Mutations of a nanobody directed at adenine phosphoribosyltransferase

The site on adenine phosphoribosyltransferase from Percomorphaceae posed a largely polar problem. Its helices set acidic and basic side chains close together, so a binder charge attracted to one could be repelled by its neighbor, while the adjoining loops exposed backbone groups that needed well-placed hydrogen-bond partners. All structures and outcomes here were predictions, with no measured affinities behind them.

Target sequence: MAESSESKLRLIERHIRAFQNFPKEGILFRDICPILKNPACLTAVMDLLEEHVRNNHQQVDLIVGLDARGFLFGPLLAQRLGVGFVLVRKKGKLPGATVSVAYNLEYGKAEVEVQEDAVTAGQKVLIIDDLLATGGTMHAACELMKKQQAEVLGCMVIVELKDLKGTDRLKDQKVFSLIQY

Starting nanobody sequence: EVQLLESGGGEVQPGGSLRLSCAASGFTSNIRQSSWYRQAPGKQREWVSTIRLGGLMHYAESVKGRFTISRDNAKNTLYLQMSSLRAEDTAVYYCAARVPTPPPPPSSPNRNTMYWGQGTLVTVKP

Backbone model:
């Protein structure tokens, strides 16, 4: 157990706020915005993500970030690893030819897309977002990468909400989280 | 015919120093990243350090402040200067190089290939 890694996790956890009953009654919302505001904390997050990837996924070709808060961490990780970064967005947000996947929400449906030429067959990708809740968005992103014949090496988030069992939707994937609630 | 050859391993007392070298040959394109990994008996291989083509250096937390990665581009040789060595640094140390691989169909985003050396043993006596 490295004392520096444990110290980084404590710093990160102190910069995650909780808001009861947001956006709805009964929800305890985990806010990661203080991480972004604190340079030492953001560095700690990126250090731990980089170390995880270099230990576990040496052959990664691309980092894929999910709309919108995955875009805050994904490019930083890609730059540290010396690889490219690709956006997965809500349908209708990307120009040019796109490929999409629909998935169910508690109240309705959602759809995510990627530019058709952003990922090529055989590329090895890691998918990153800020938070894993029910796993629906992350699962849809995995399906989208498979549709493009990419190899999904795994999924990464800053915060995992264990009670929502998002990993149950991702049983065929390696899922890494820094902080679990 | 790509080769990575490590050297410089050996036995050292705790608190001691060693310099590892990795000579690269047979590469026809620029090495994008050069790395050191290590594997202790019965453990998973773990990342130690990386130097990127532009010179940016990265270190695992367990070695920060004790190990220094460097590269001599003229000799095509990667180095790891290890100091303040501890028993837990005992491992086989591997050199690795990441090189872009063009895809077989028309040009597309970069893919990569990792090449590995055979390893050099470092033993820090108890």

Residues were numbered sequentially along each chain, not by an antibody scheme. In the starting model, binder framework residues Trp47, Glu61 and Lys64 lay against the target's helices, CDR1 and CDR2 approached target Glu50, Arg54 and Gln79 to Leu81, and CDR3 reached the loops. Each mutant was made from, and compared with, the best design so far, termed the incumbent.

1. Arg52Leu and His58Lys altered CDR2. Binder Arg52 had hydrogen-bonded to the backbone of target Gln79, while His58 had hydrogen-bonded to target Glu50 and rested against Glu50 and Arg80. Predicted affinity fell sharply, and the starting design remained the incumbent. No reliable complex was modelled. The loss of these CDR2 contacts may have been responsible, but the two effects could not be separated.

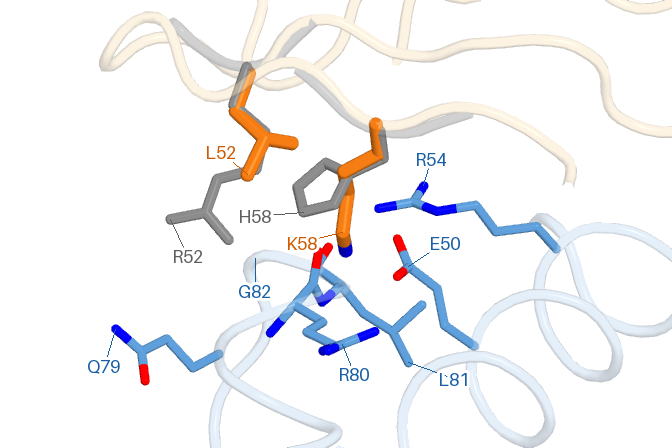
His58Lys and Arg52Leu are overlaid on the incumbent's pose near target Glu50, Arg54, Gln79 and Arg80, with old side chains gray, new ones orange and target residues blue. The close-ups each come from a single predicted structure, whose polar contacts are dashed; the text counts only contacts that most of the models share.

2. His58Glu was combined with Arg111Leu in CDR3. The histidine had engaged target Glu50 and Arg80, and the arginine had lain against target Asp61, Gly122 and Gln123. The mutant was a far poorer predicted binder and was discarded. Its placement was uncertain. A carboxylate beside target Glu50 could have been repelled, and removing a positive charge near Asp61 may have added to the cost.

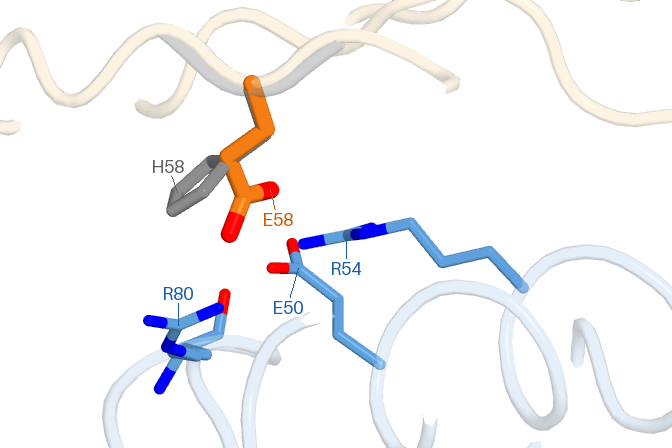
His58Glu is overlaid on the incumbent's pose beside target Glu50, Arg54 and Arg80.

3. Arg52Leu and Arg111Leu replaced the arginines that had contacted the target's Gln79 backbone and its Asp61, Gly122 and Gln123 patch, respectively. Predicted affinity dropped steeply, leaving the incumbent in place. No dependable binding geometry emerged. Leucine, which cannot form side-chain hydrogen bonds, probably suited at least one of these polar locations poorly.

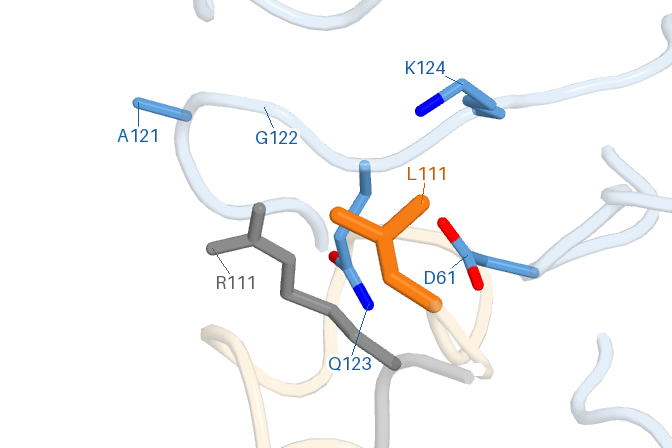
Arg111Leu is superimposed on the incumbent's pose near target Asp61, Gly122 and Gln123.

4. His58Ser alone removed the ring that had bonded to target Glu50 and leaned on Glu50 and Arg80. This was a much poorer predicted binder, and the starting design was retained. The mutant could not be placed with confidence, suggesting that, in this sequence background, the interface depended on the histidine's reach or packing.

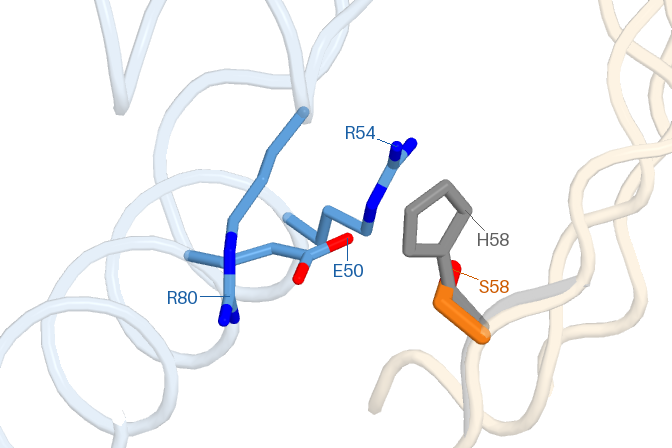
His58Ser is overlaid on the starting pose with target Glu50, Arg54 and Arg80.

5. Met114Tyr changed a CDR3 residue that had only grazed target Gln58 and Gln59. Predicted affinity rose, and the mutant became the incumbent. The tyrosine packed against both glutamines and hydrogen-bonded to the backbone of target Gln58 and Val60. A rigid ring with a polar tip probably matched this loop better than a flexible thioether did.

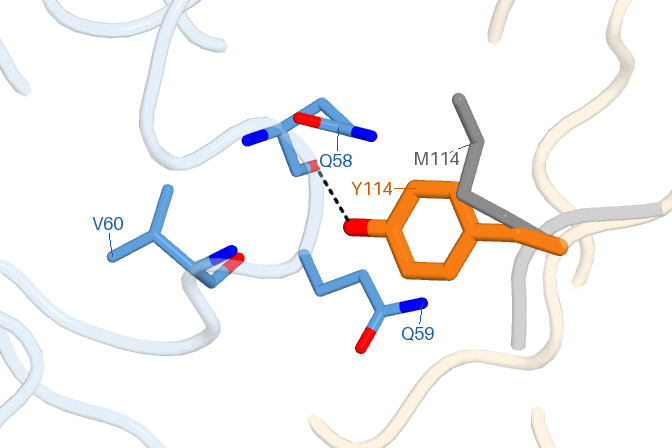
Met114Tyr is shown with target Gln58, Gln59 and Val60.

6. His58Thr was paired with Tyr114Gln. In the incumbent, the histidine had bonded to target Glu50 and touched Arg80, and the tyrosine had engaged the target loop from Gln58 to Val60. A large fall in predicted affinity followed, and neither mutation was kept. The model gave no trustworthy orientation. Removing rings from two separate parts of the interface may have cost too much packing, although the share of each was unknown.

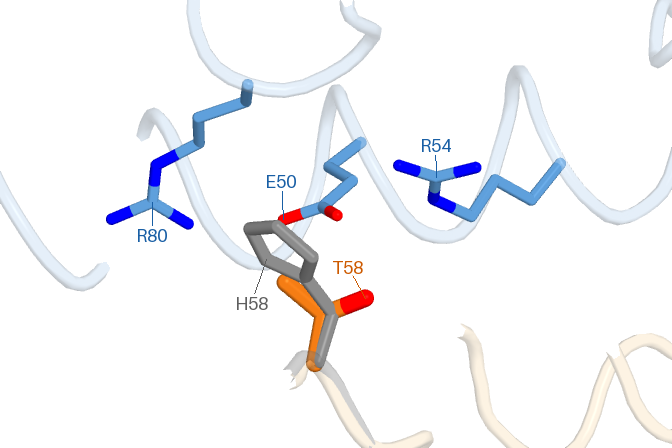
His58Thr is superimposed on the incumbent's pose near target Glu50, Arg54 and Arg80.

7. Ser107Leu and Ser108Gln enlarged adjacent CDR3 residues. The first serine had brushed target Asp117 and Thr120, and the second had rested on Thr120. The result was a poorer predicted binder, which was set aside. The backbone of binder Leu107 hydrogen-bonded to target Thr120, and Gln108 bonded to the backbone of target Ala121, while binder Arg111 lost its own bond to Ala121. The glutamine may thus have displaced an existing interaction, though neither mutation was tested alone.

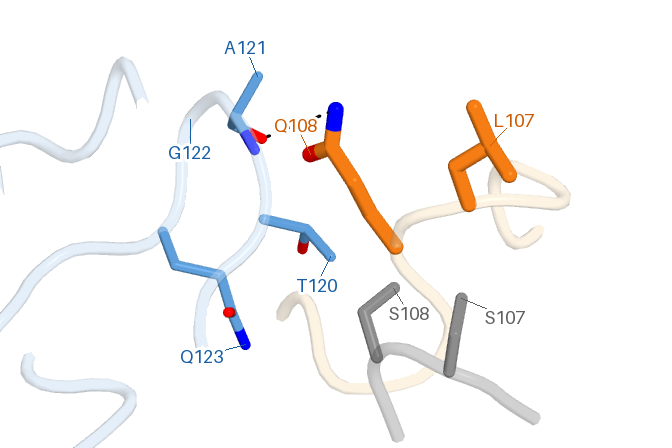
Ser107Leu and Ser108Gln appear beside target Thr120, Ala121, Gly122 and Gln123.

8. His58Ser was made again, now alongside the retained Tyr114, replacing the histidine that had contacted target Glu50 and Arg80. Predicted affinity fell far below that of the incumbent, which stood. No convincing complex formed in the model, so the tyrosine's loop contacts apparently did not offset the change in CDR2.

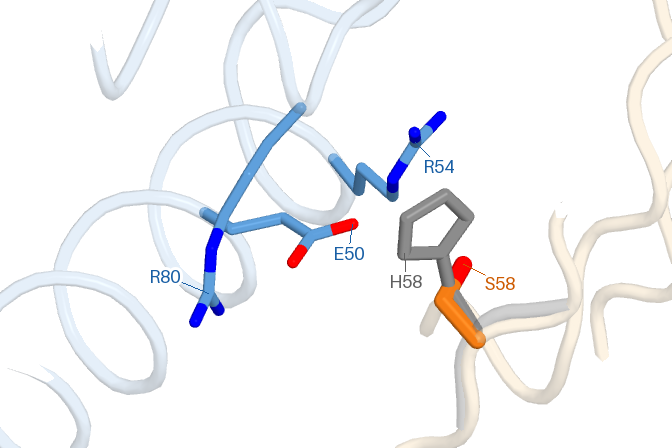
His58Ser is overlaid on the incumbent's pose with target Glu50, Arg54 and Arg80.

9. Arg98Tyr replaced a CDR3 side chain that had hydrogen-bonded to the backbone of target Leu81 and Gly82. It made a much poorer predicted binder and was not carried forward. The binding mode was unresolved. A stiff aromatic side chain may have fitted badly at this helix end, where a flexible one could turn toward the backbone.

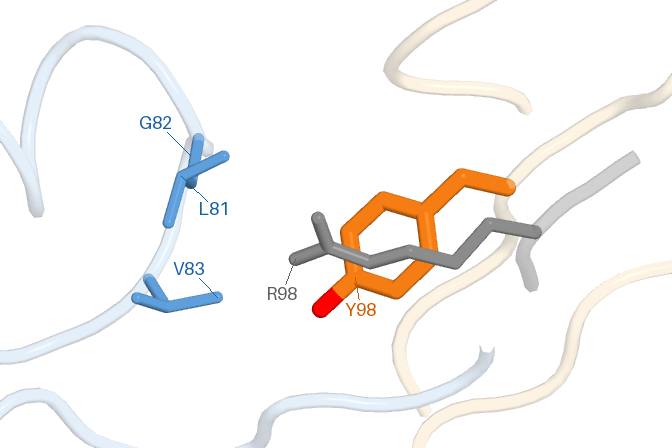
Arg98Tyr is shown near target Leu81, Gly82 and Val83.

10. His58Ser was combined with Arg98Gln. The histidine had contacted target Glu50 and Arg80, and the arginine the backbone of target Leu81 and Gly82. Predicted affinity rose greatly, making this double mutant the incumbent. Ser58 kept the hydrogen bond to target Glu50, and Gln98 kept that to the Leu81 backbone. Binder Arg32 now packed against target Gly82, binder Trp47 against target Glu50, and binder Gln33 bonded to the target's Arg80 backbone. Meanwhile, binder Tyr37 lost its bond to the target's Arg54 backbone, and Tyr114 let go of target Gln58. Because His58Ser alone had twice fared badly, its effect appeared to depend on position 98; shortening both side chains perhaps let the nanobody settle differently. Arg98Gln was never tested alone, so whether the serine helped or was merely tolerated remained open.

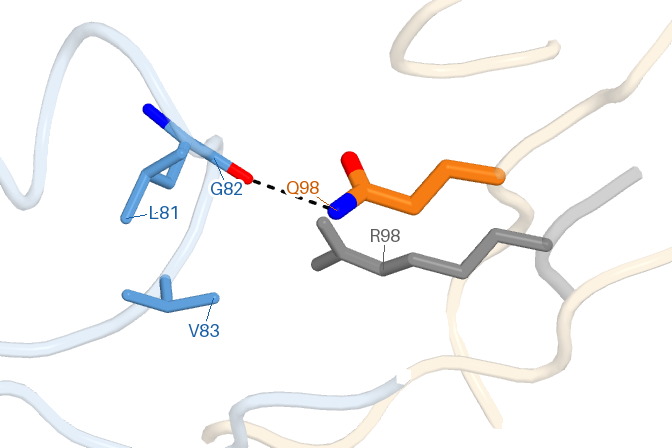
Arg98Gln is shown near target Leu81, Gly82 and Val83.

11. Pro106Ser and Thr113Tyr altered CDR3 residues that had made no persistent contact with the target. Predicted affinity fell markedly, and the incumbent was unchanged. Neither new residue engaged the target steadily, but the nanobody shifted position. Direct contacts did not explain the loss; freeing the backbone from proline or adding a bulky ring may have reshaped the loop.

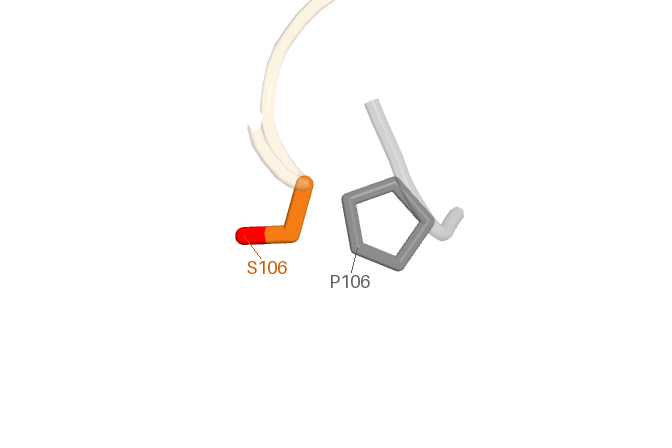
Pro106Ser is shown with no target residue close enough to be drawn.

12. Gly54Asp in CDR2 and Pro103Val in CDR3 also changed binder residues without lasting target contacts. The mutant was a better predicted binder and became the incumbent. Both new side chains likewise lacked steady partners on the target, so contacts left the gain unexplained. An effect on loop shape or overall charge was possible, but could be assigned to neither mutation.

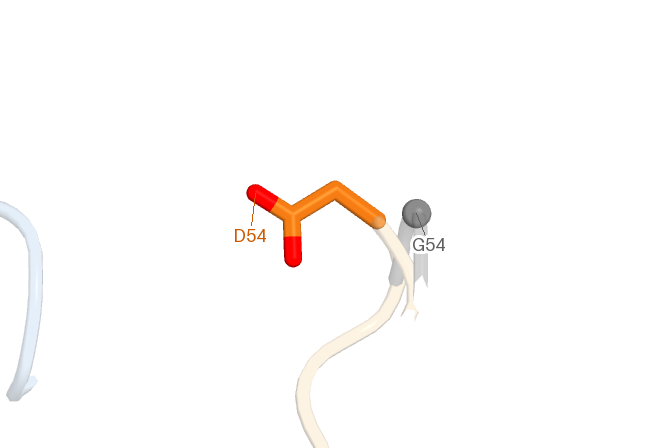
Gly54Asp is shown with no target residue near enough to be included.

13. Gln33Met changed a CDR1 residue that had hydrogen-bonded to target Arg54 and the Arg80 backbone while lying against Leu81. Predicted affinity fell, so the glutamine stayed. Methionine packed against target Leu81 and Gly82 without those bonds, and the hydrogen bond to the Gly82 backbone passed from binder Asn112 to Gln98. Nonpolar packing seemingly could not replace an amide able both to donate and to accept hydrogen bonds.

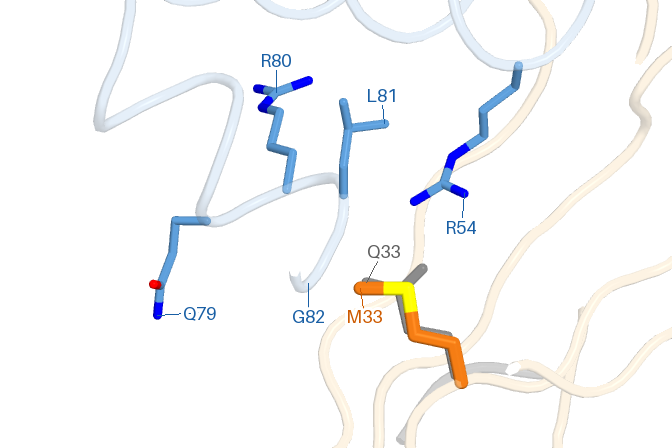
Gln33Met appears with target Arg54, Arg80, Leu81 and Gly82.

14. Ser108His enlarged a CDR3 residue that had made only glancing contact with target Thr120 and Gln123. The mutant proved a far poorer predicted binder and was dropped. The histidine bonded to the backbone of target Ala121 and Gln123 and packed against Gly122 and Gln123. Elsewhere, binder Arg52 lost its packing against target Arg80, and binder Glu61 no longer lay close to target Asp47. The added contacts and the separation of like charges did not explain the decline, although the larger side chain may have eased CDR2 away from the target.

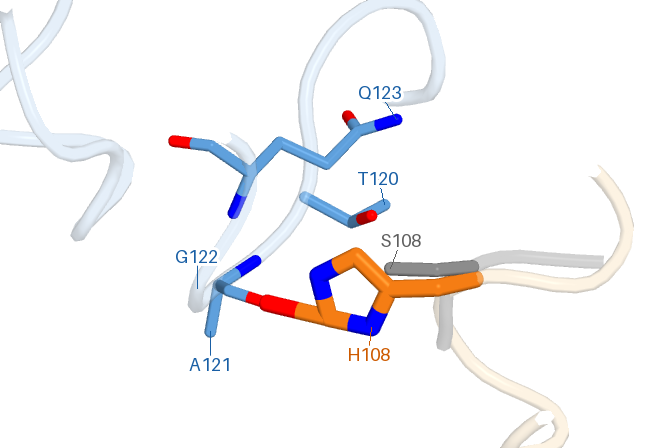
Ser108His appears beside target Thr120, Ala121, Gly122 and Gln123.

15. Gln33Asp replaced the amide that had linked target Arg54 with the Arg80 backbone and touched Leu81. Predicted affinity fell steeply, and the incumbent was kept. Aspartate scarcely reached target Arg54 and Leu81. Binder Gln98 and Asn112 lost their bonds to the backbone of target Leu81 and Gly82, although binder Ser107, Arg111 and Tyr114 gained loop contacts. Aspartate was probably too short to pair with Arg54, and it could not donate a hydrogen bond to a backbone carbonyl.

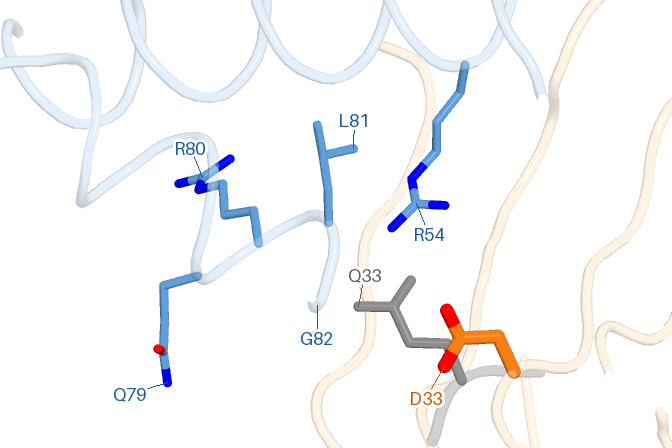
Gln33Asp appears with target Arg54, Arg80, Leu81 and Gly82.

The best design overall was mutant 12, which carried Gly54Asp, His58Ser, Arg98Gln, Pro103Val and Met114Tyr. It was a far better predicted binder than the starting nanobody, and its interface was modelled with confidence.

Final nanobody sequence: EVQLLESGGGEVQPGGSLRLSCAASGFTSNIRQSSWYRQAPGKQREWVSTIRLDGLMSYAESVKGRFTISRDNAKNTLYLQMSSLRAEDTAVYYCAAQVPTPVPPPSSPNRNTYYWGQGTLVTVKP

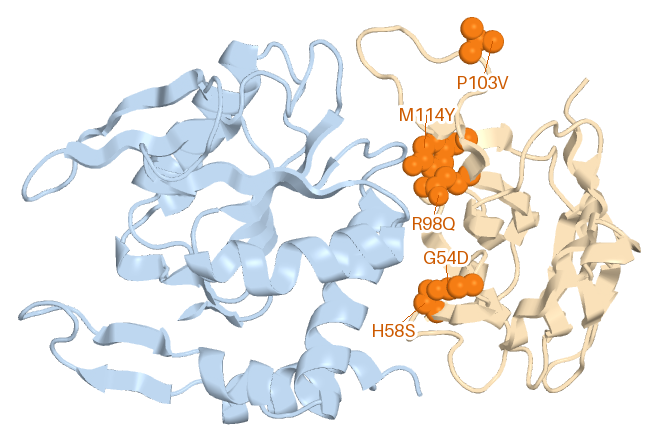
The whole final complex is shown with the target pale blue, the binder pale orange and the side chains that differ from the start as orange spheres.

The predictions favored polar side chains of suitable length around target Glu50, Arg54 and the backbone from Arg80 to Gly82. In the binder, this meant glutamine at position 33, and serine at 58 only together with glutamine at 98. Tyrosine was favored at 114, against target Gln59, as was the pair Asp54 and Val103, which made no steady target contact. Binder Arg52 formed a salt bridge with target Glu50 in the final model, and both mutants lacking it fared badly. In the framework, Trp47 covered target Glu50, Glu51 and Arg54, while Glu61 and Lys64 paired with target Lys8 and Asp47, although these positions were never varied. The predictions disfavored methionine or aspartate at 33, tyrosine at 98, larger residues at 108, the combinations containing leucine at 52 or 111, and Pro106Ser with Thr113Tyr.